# Mutating a minibinder against a GPW/gp25 family protein

The target is a GPW/gp25 family protein from Bacillota.

Target sequence: MIDYQEVTIQNINFSAIGAQEIYENLRILYTTPEGSIPFDREFGINMAFLDQPTQIAQGRLIVEYTEKTKRFEPRAVVQEVLFDQDEQTGHLQPKVVIAIDLE

Starting binder sequence: SNIEVSHVSRAEQTRSLERQMRSMAKENFQVALNEGYVPEIISILEAFRSTAKDMGMTDEFISMLEAMIEELSQ

In silico complex, binder last:
């Protein structure tokens, strides 16, 4: 059911730069720890709950990605958040399935 | 990359997220009943309820979350 293959953004015709801009904004948002940006302390993902049991951490992460995407890149909507465990570290590796407003 | 782009409508995206959140809410509710973490799980369910309202998810799902929170709060 879950498709881990890269999905080309095919239905956004307004600008390749526009679609790439949204994607890069999300990449920055999802890889920035909340509190690490001076004068924009809410930007980024709250990492404080990653030490909680996996099931609890997953619930908090789905909310975190959904809320932060709505706040900081509202042209994108979170559809699903998948969780892989990194074999080398044992840490959760979230994969965020997003959709960009098409047509 | 940890970002995957979907080709479905906004309404379909919201339904997909609701299905995932519903499944997770049920699992967390059972953990709270059987194992512990009650305050933490109440907090997650409250956050789910807030997100569900903001995203325009179904009234049925929101009511289920409210019932779970009420049960755990007793």
């Amino acid at each position: 059911m879950i498709d881990y293959q890269e999905v080309t953004i095919q239905n956004i015709n307004f600008s390749a730069i526009g679609a790439q801009e949204i994607y890069e904004n999300l990449r920055i948002l999802y890889t920035t720890p909340e509190g690490s940006i001076p004068f924009d302390r809410e930007f980024g993902i709250n990492m404080a709950f990653l030490d909680q049991p996996t099931q609890i951490a997953q619930g908090r992460l789905i909310v975190e990605y959904t809320e932060k995407t709505k706040r900081f890149e509202p042209r994108a909507v979170v559809q699903e958040v998948l969780f892989d465990q990194d074999e080398q570290t044992g840490h959760l590796q979230p994969k965020v399935v997003i959709a960009i407003d098409l047509e | 990359s940890n970002i995957e782009v979907s080709h479905v409508s906004r309404a379909e995206q919201t339904r997909s997220l609701e299905r995932q959140m519903r499944s997770m809410a049920k699992e967390n509710f059972q953990v709270a009943l059987n194992e512990g973490y009650v305050p933490e799980i109440i907090s997650i369910l409250e956050a789910f309820r807030s997100t569900a309202k903001d995203m325009g998810m179904t009234d049925e799902f929101i009511s289920m979350l409210e019932a779970m929170i009420e049960e755990l709060s007793q």

All structures and effects on binding described here come from computation, not measurement.

## 1. Valine in place of Ala47

The starting binder is the first baseline, and its Ala47 rests against target Val63. Does valine here disrupt association?

Prediction: Yes, association is disrupted. No reliable bound arrangement emerges; perhaps a branched side chain crowds this spot.

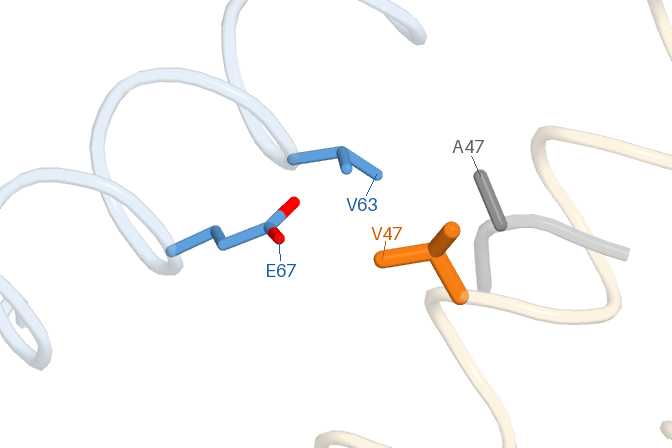
Valine (orange) in place of binder Ala47 (gray), with target Val63 and Glu67 (blue). In every panel, a dashed line is a polar contact in that particular model; the text counts only contacts that most of the models share.

## 2. Tryptophan in place of Gln20

Gln20, in the binder's first helix, touches target Ile62 and hydrogen-bonds to the backbone of target Val81. What verdict would you give tryptophan?

Prediction: Unfavourable; binding goes down. The binder's placement becomes uncertain. The bulky ring probably cannot reproduce glutamine's fit and hydrogen bond.

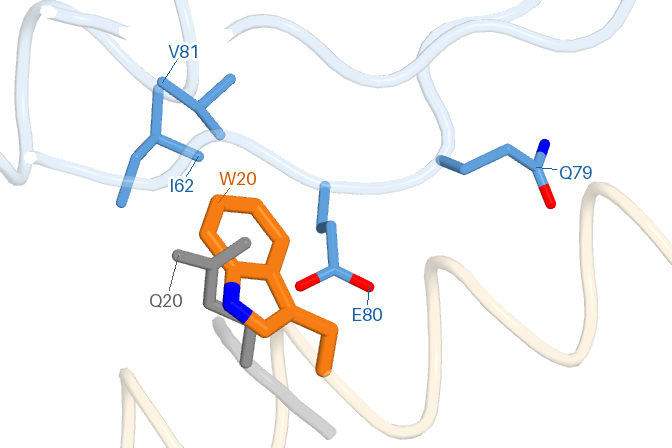
Tryptophan in place of binder Gln20, with target Ile62, Gln79, Glu80 and Val81.

## 3. Threonine in place of Met24

Binder Met24 lies against Gln58 and Ile62 on a target helix. Does threonine weaken or strengthen association?

Prediction: It does neither. Threonine keeps only the Ile62 contact, but a new hydrogen bond from binder Asn28 to the backbone of target Gln55 may compensate. The baseline stays.

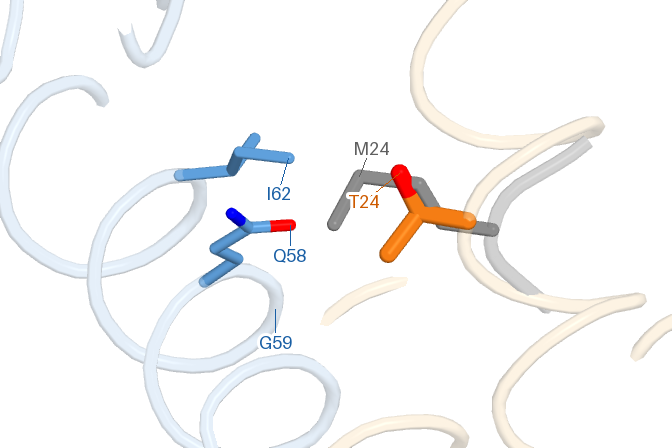
Threonine in place of binder Met24, with target Gln58, Gly59 and Ile62.

## 4. Serine in place of Leu17

Binder Leu17 contacts target Thr66 and Gln79, sharing a backbone hydrogen bond with the latter. Were the binder to carry serine, how would it fare?

Prediction: Likely worse than the baseline. No dependable complex is modelled, plausibly because small, polar serine cannot supply leucine's hydrophobic packing.

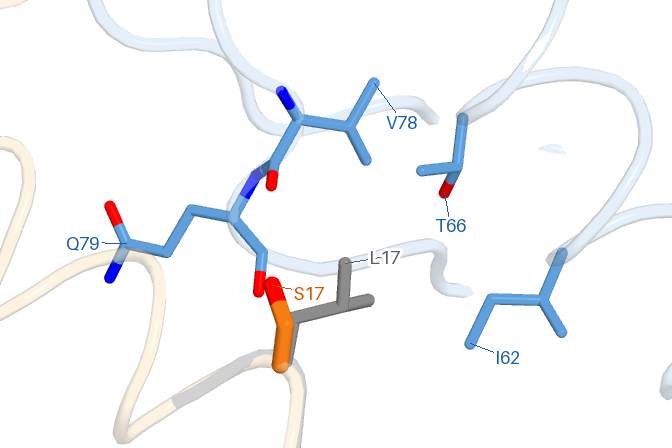
Serine in place of binder Leu17, overlaid on the baseline pose, with target Thr66 and Gln79.

## 5. Alanine in place of Ile41

Ile41, in the binder's second helix, only grazes target Ile56. Before alanine goes on the order sheet, does it hurt binding?

Prediction: No, it is essentially neutral. Alanine makes no lasting contact and the binder shifts, suggesting that the original touch contributes little. The baseline keeps isoleucine.

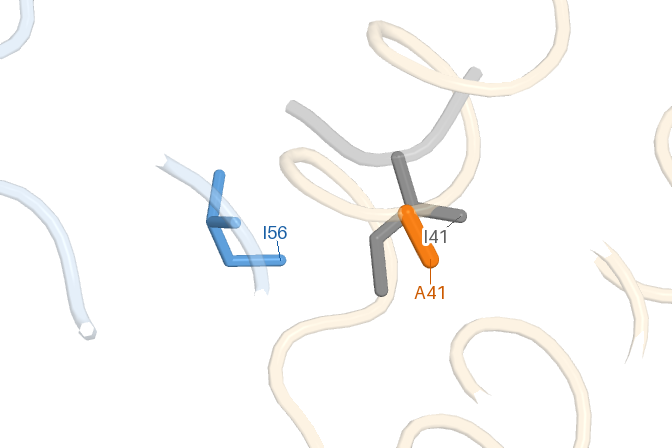
Alanine in place of binder Ile41, with target Ile56.

## 6. Methionine in place of Phe48

Binder Phe48 sits against target Gly59 and Val63. Does methionine disrupt association?

Prediction: No, association is unaffected. Methionine retains the Val63 contact, so a flexible hydrophobic chain seems an adequate substitute for the ring. It is not carried forward.

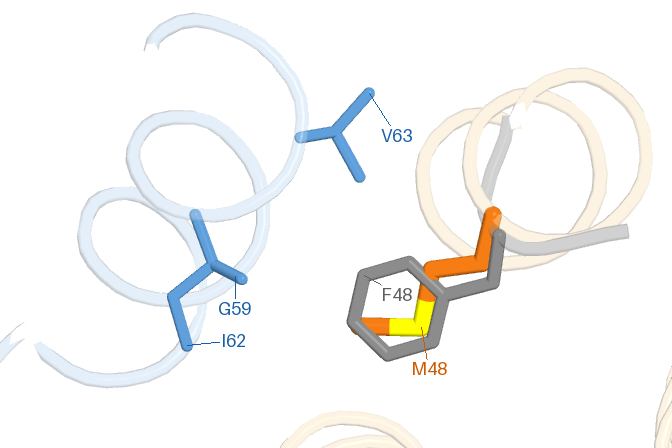
Methionine in place of binder Phe48, with target Gly59, Ile62 and Val63.

## 7. Isoleucine in place of Thr51

Thr51, in the binder's second helix, touches target Thr66 and hydrogen-bonds to target Glu67. What is your verdict on isoleucine?

Prediction: Very favourable; binding rises sharply. The binder shifts, and isoleucine meets target Val63, Thr66 and Glu67. Covering the nonpolar parts of this helix probably outweighs the lost hydrogen bond. This variant becomes the baseline.

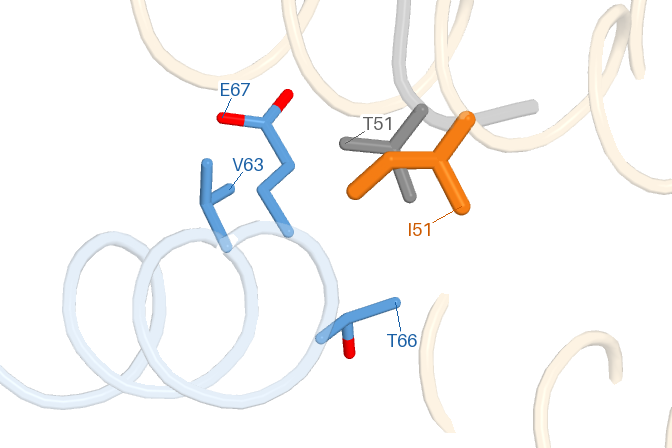
Isoleucine in place of binder Thr51, with target Val63, Thr66 and Glu67.

## 8. Threonine in place of Val31

Binder Val31 brushes target Gln55 from the first helix. Does threonine weaken or strengthen association?

Prediction: Neither. Threonine hydrogen-bonds to Gln55, but that may merely replace bonds both groups would make with water. Valine stays.

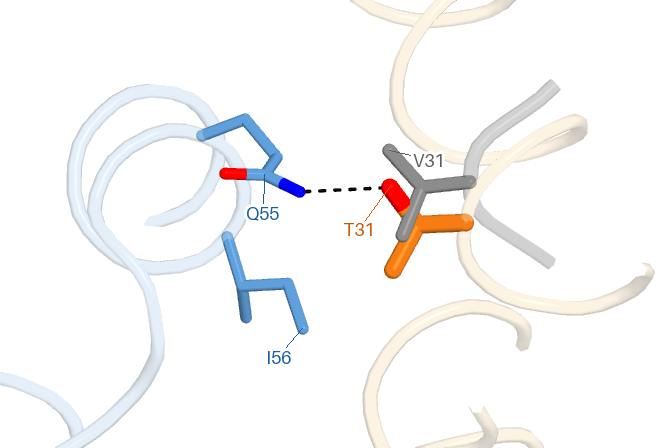
Threonine in place of binder Val31, with target Gln55 and Ile56.

## 9. Asparagine in place of Leu17

In this baseline, binder Leu17 leans on target Gln79, and their backbones share a hydrogen bond. How would a binder carrying asparagine fare?

Prediction: Likely far worse than the baseline. Asparagine trades those contacts for a hydrogen bond to the backbone of target Val78. As with serine, a polar group seems a poor replacement for hydrophobic bulk.

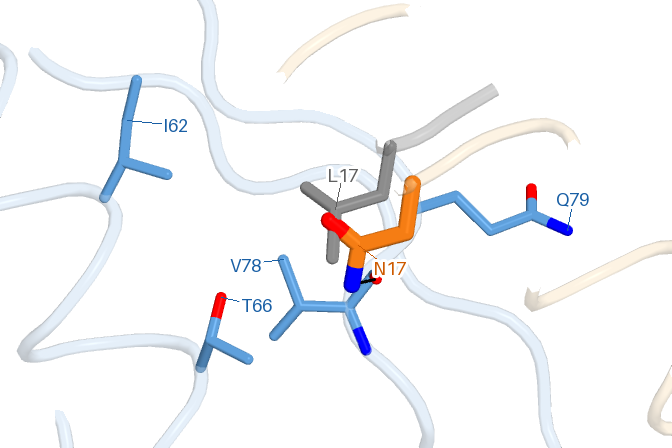
Asparagine in place of binder Leu17, with target Val78 and Gln79.

## 10. Aspartate in place of Ile44

Binder Ile44, in the second helix, nestles against target Ile56, Gly59 and Arg60. Before you order the aspartate variant, does this mutation hurt binding?

Prediction: Yes, binding suffers severely. The binder finds no convincing placement. Burying a charge on this largely nonpolar patch is probably costly, even with an arginine nearby.

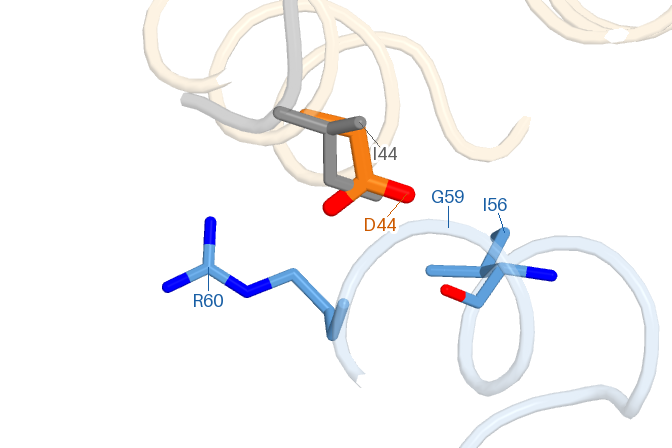
Aspartate in place of binder Ile44, with target Ile56, Gly59 and Arg60.

## 11. Leucine in place of Asn28

Asn28, in the binder's first helix, hydrogen-bonds to the backbone of target Gln55. Does leucine disrupt association?

Prediction: No, association is strongly promoted. Leucine lies against target Gln55 and Ile56, while binder Met24 gains contact with target Gly59. A broader hydrophobic surface is the likely reason. Leucine joins the baseline.

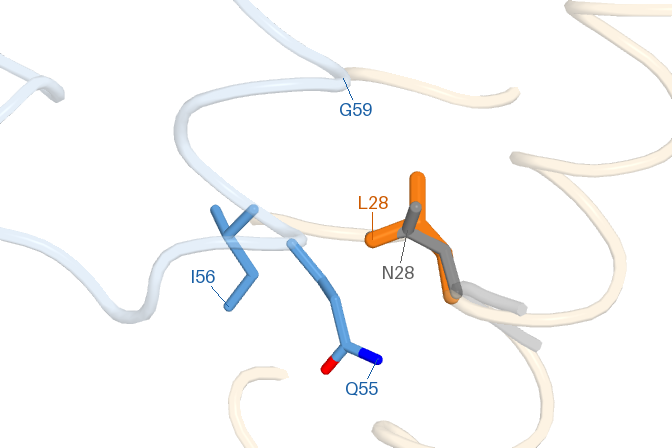
Leucine in place of binder Asn28, with target Gln55, Ile56 and Gly59.

## 12. Lysine in place of Arg10

Binder Arg10 forms a salt bridge with Asp101 in a target loop. What verdict does lysine deserve?

Prediction: Neutral; binding is flat. The salt bridge persists, so either positive side chain appears to serve. The baseline retains arginine.

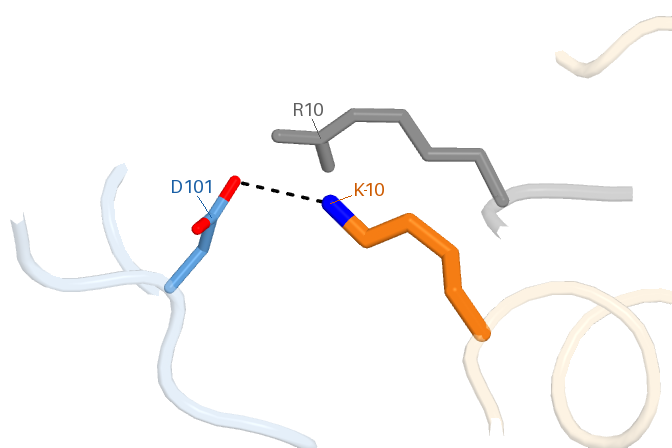
Lysine in place of binder Arg10, with target Asp101.

## 13. Alanine in place of Leu28

Binder Leu28 contacts target Gln55 and Ile56. Does alanine weaken or strengthen association?

Prediction: It weakens association greatly. Alanine has no stable contact, and binder Met24 and Phe48 lose touch with target Gly59 and Ile62, respectively. This position apparently needs reach as well as nonpolar character, and leucine stays.

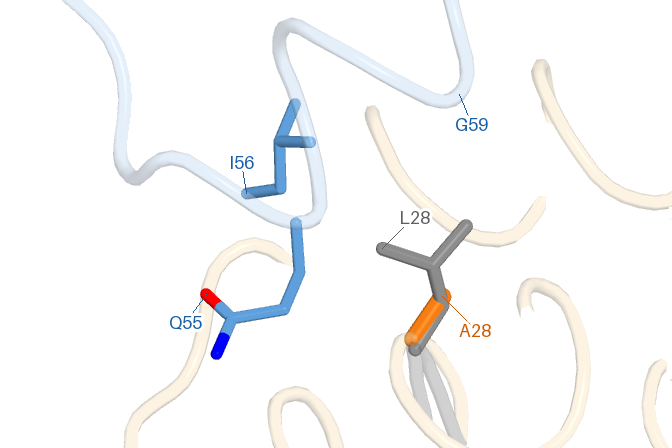
Alanine in place of binder Leu28, with target Gln55, Ile56 and Gly59.

## 14. Leucine in place of Ile3

Ile3, on the binder's strand, has no persistent target contact in this baseline. Were it leucine, how would the binder fare?

Prediction: Likely on par with the baseline. Leucine does not engage the target either, which may explain the indifference. It is not kept.

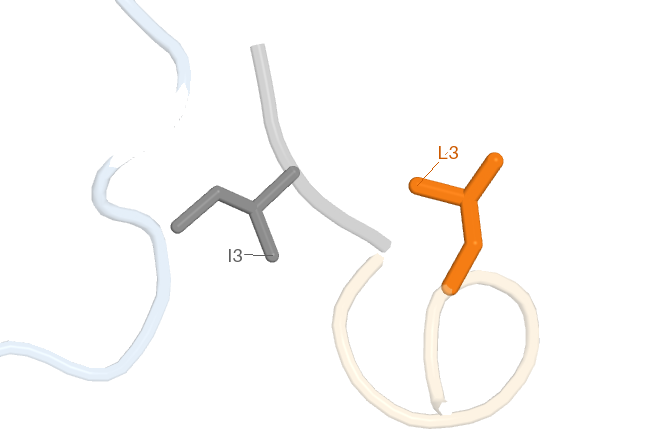
Leucine in place of binder Ile3, with the baseline overlaid on the new pose and no target residue close enough to draw.

## 15. Phenylalanine in place of Ile3

Binder Ile3 still lacks a steady partner. Before phenylalanine goes on the order sheet, does it hurt binding?

Prediction: No, it is essentially neutral. The larger ring also finds no lasting contact, so size seems to offer nothing in this arrangement. Isoleucine remains.

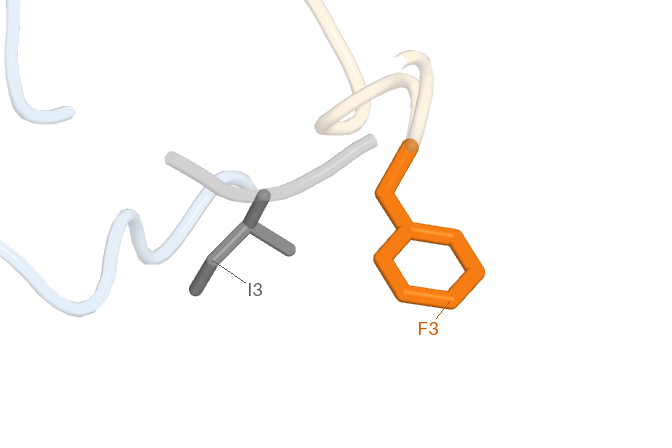
Phenylalanine in place of binder Ile3, with the baseline overlaid on the new pose and no target residue within drawing range.

## 16. Alanine in place of Gln13

Gln13, in the binder's first helix, only skims Gln79 on a target strand. Does alanine disrupt association?

Prediction: No, association is promoted. The binder shifts, with alanine against target Val77 and Gln79. Binder Asn2 gains a backbone hydrogen bond with target Val96, and binder Ile3 meets target Tyr23 and Leu26. The smaller side chain may let helix and strand settle more snugly. This variant becomes the baseline.

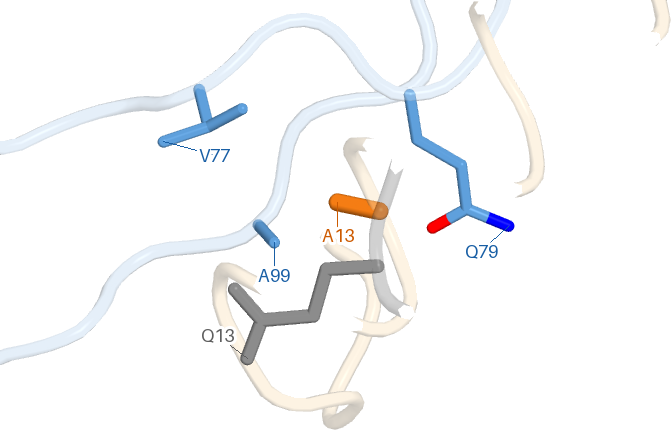
Alanine in place of binder Gln13, with target Val77, Gln79 and Ala99.

## 17. Phenylalanine in place of Ile51

Binder Ile51 touches target Val63, Thr66 and Glu67. What verdict would you give phenylalanine?

Prediction: Neutral; binding holds level. The ring contacts target Thr66 and Lys70, and binder Leu17 and Met21 gain packing. Hydrophobic character seems to matter more here than exact shape. The baseline is unchanged.

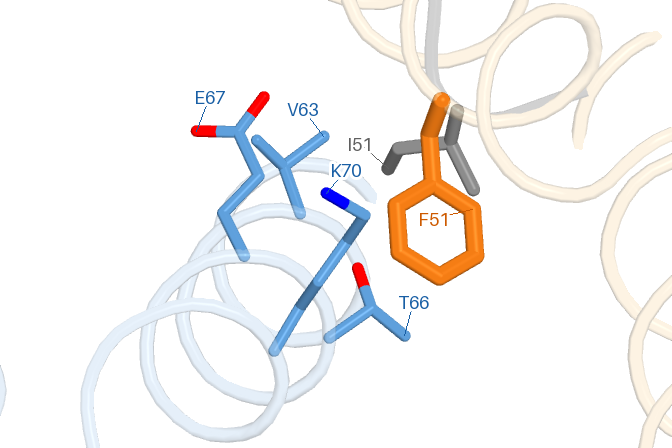
Phenylalanine in place of binder Ile51, with target Val63, Thr66, Glu67 and Lys70.

## 18. Methionine in place of Ser6

Ser6, on the binder's strand, hydrogen-bonds to target Gln79 and pairs backbones with target Ile98. How would the binder fare with methionine?

Prediction: Likely level with the baseline. The Gln79 bond disappears, but the backbone pairing survives and may be what matters. Serine stays.

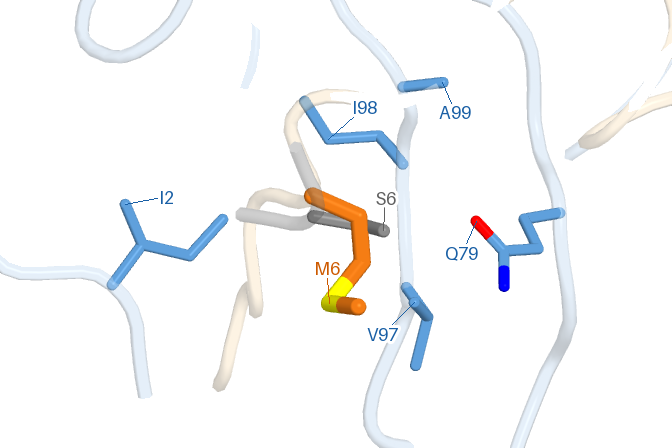
Methionine in place of binder Ser6, with target Gln79, Val97, Ile98 and Ala99.

## The best design

The best design carries isoleucine in place of Thr51, leucine in place of Asn28 and alanine in place of Gln13. It is predicted to bind far better than the start, with a confidently modelled interface.

Final binder sequence: SNIEVSHVSRAEATRSLERQMRSMAKELFQVALNEGYVPEIISILEAFRSIAKDMGMTDEFISMLEAMIEELSQ

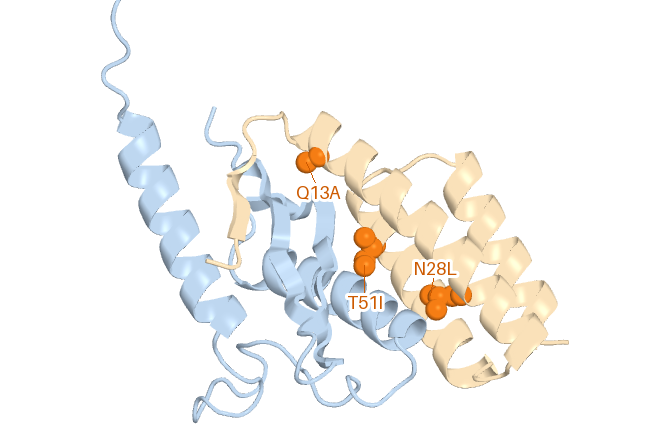
The final complex, with the target pale blue, the binder pale orange and side chains that differ from the start as orange spheres.

## What this target wants from a binder

The predictions favour hydrophobic coverage of the target helix from Gln55 to Lys70. On the binder, that means leucine at 28, isoleucine at 44, phenylalanine or methionine at 48, and isoleucine or phenylalanine at 51. At 28 and 51, packing is preferred to the original hydrogen bonds.

Along target Val77 to Val81, they favour a small alanine at binder position 13, hydrophobic leucine at 17 and hydrogen-bonding glutamine at 20. Backbone pairing with target Val96 and Ile98 holds the binder's strand in the model, and either arginine or lysine suits binder position 10.

The predictions argue against small or polar replacements at binder positions 17 and 28, a negative charge at 44, tryptophan at 20, and even the modest extra bulk of valine at 47.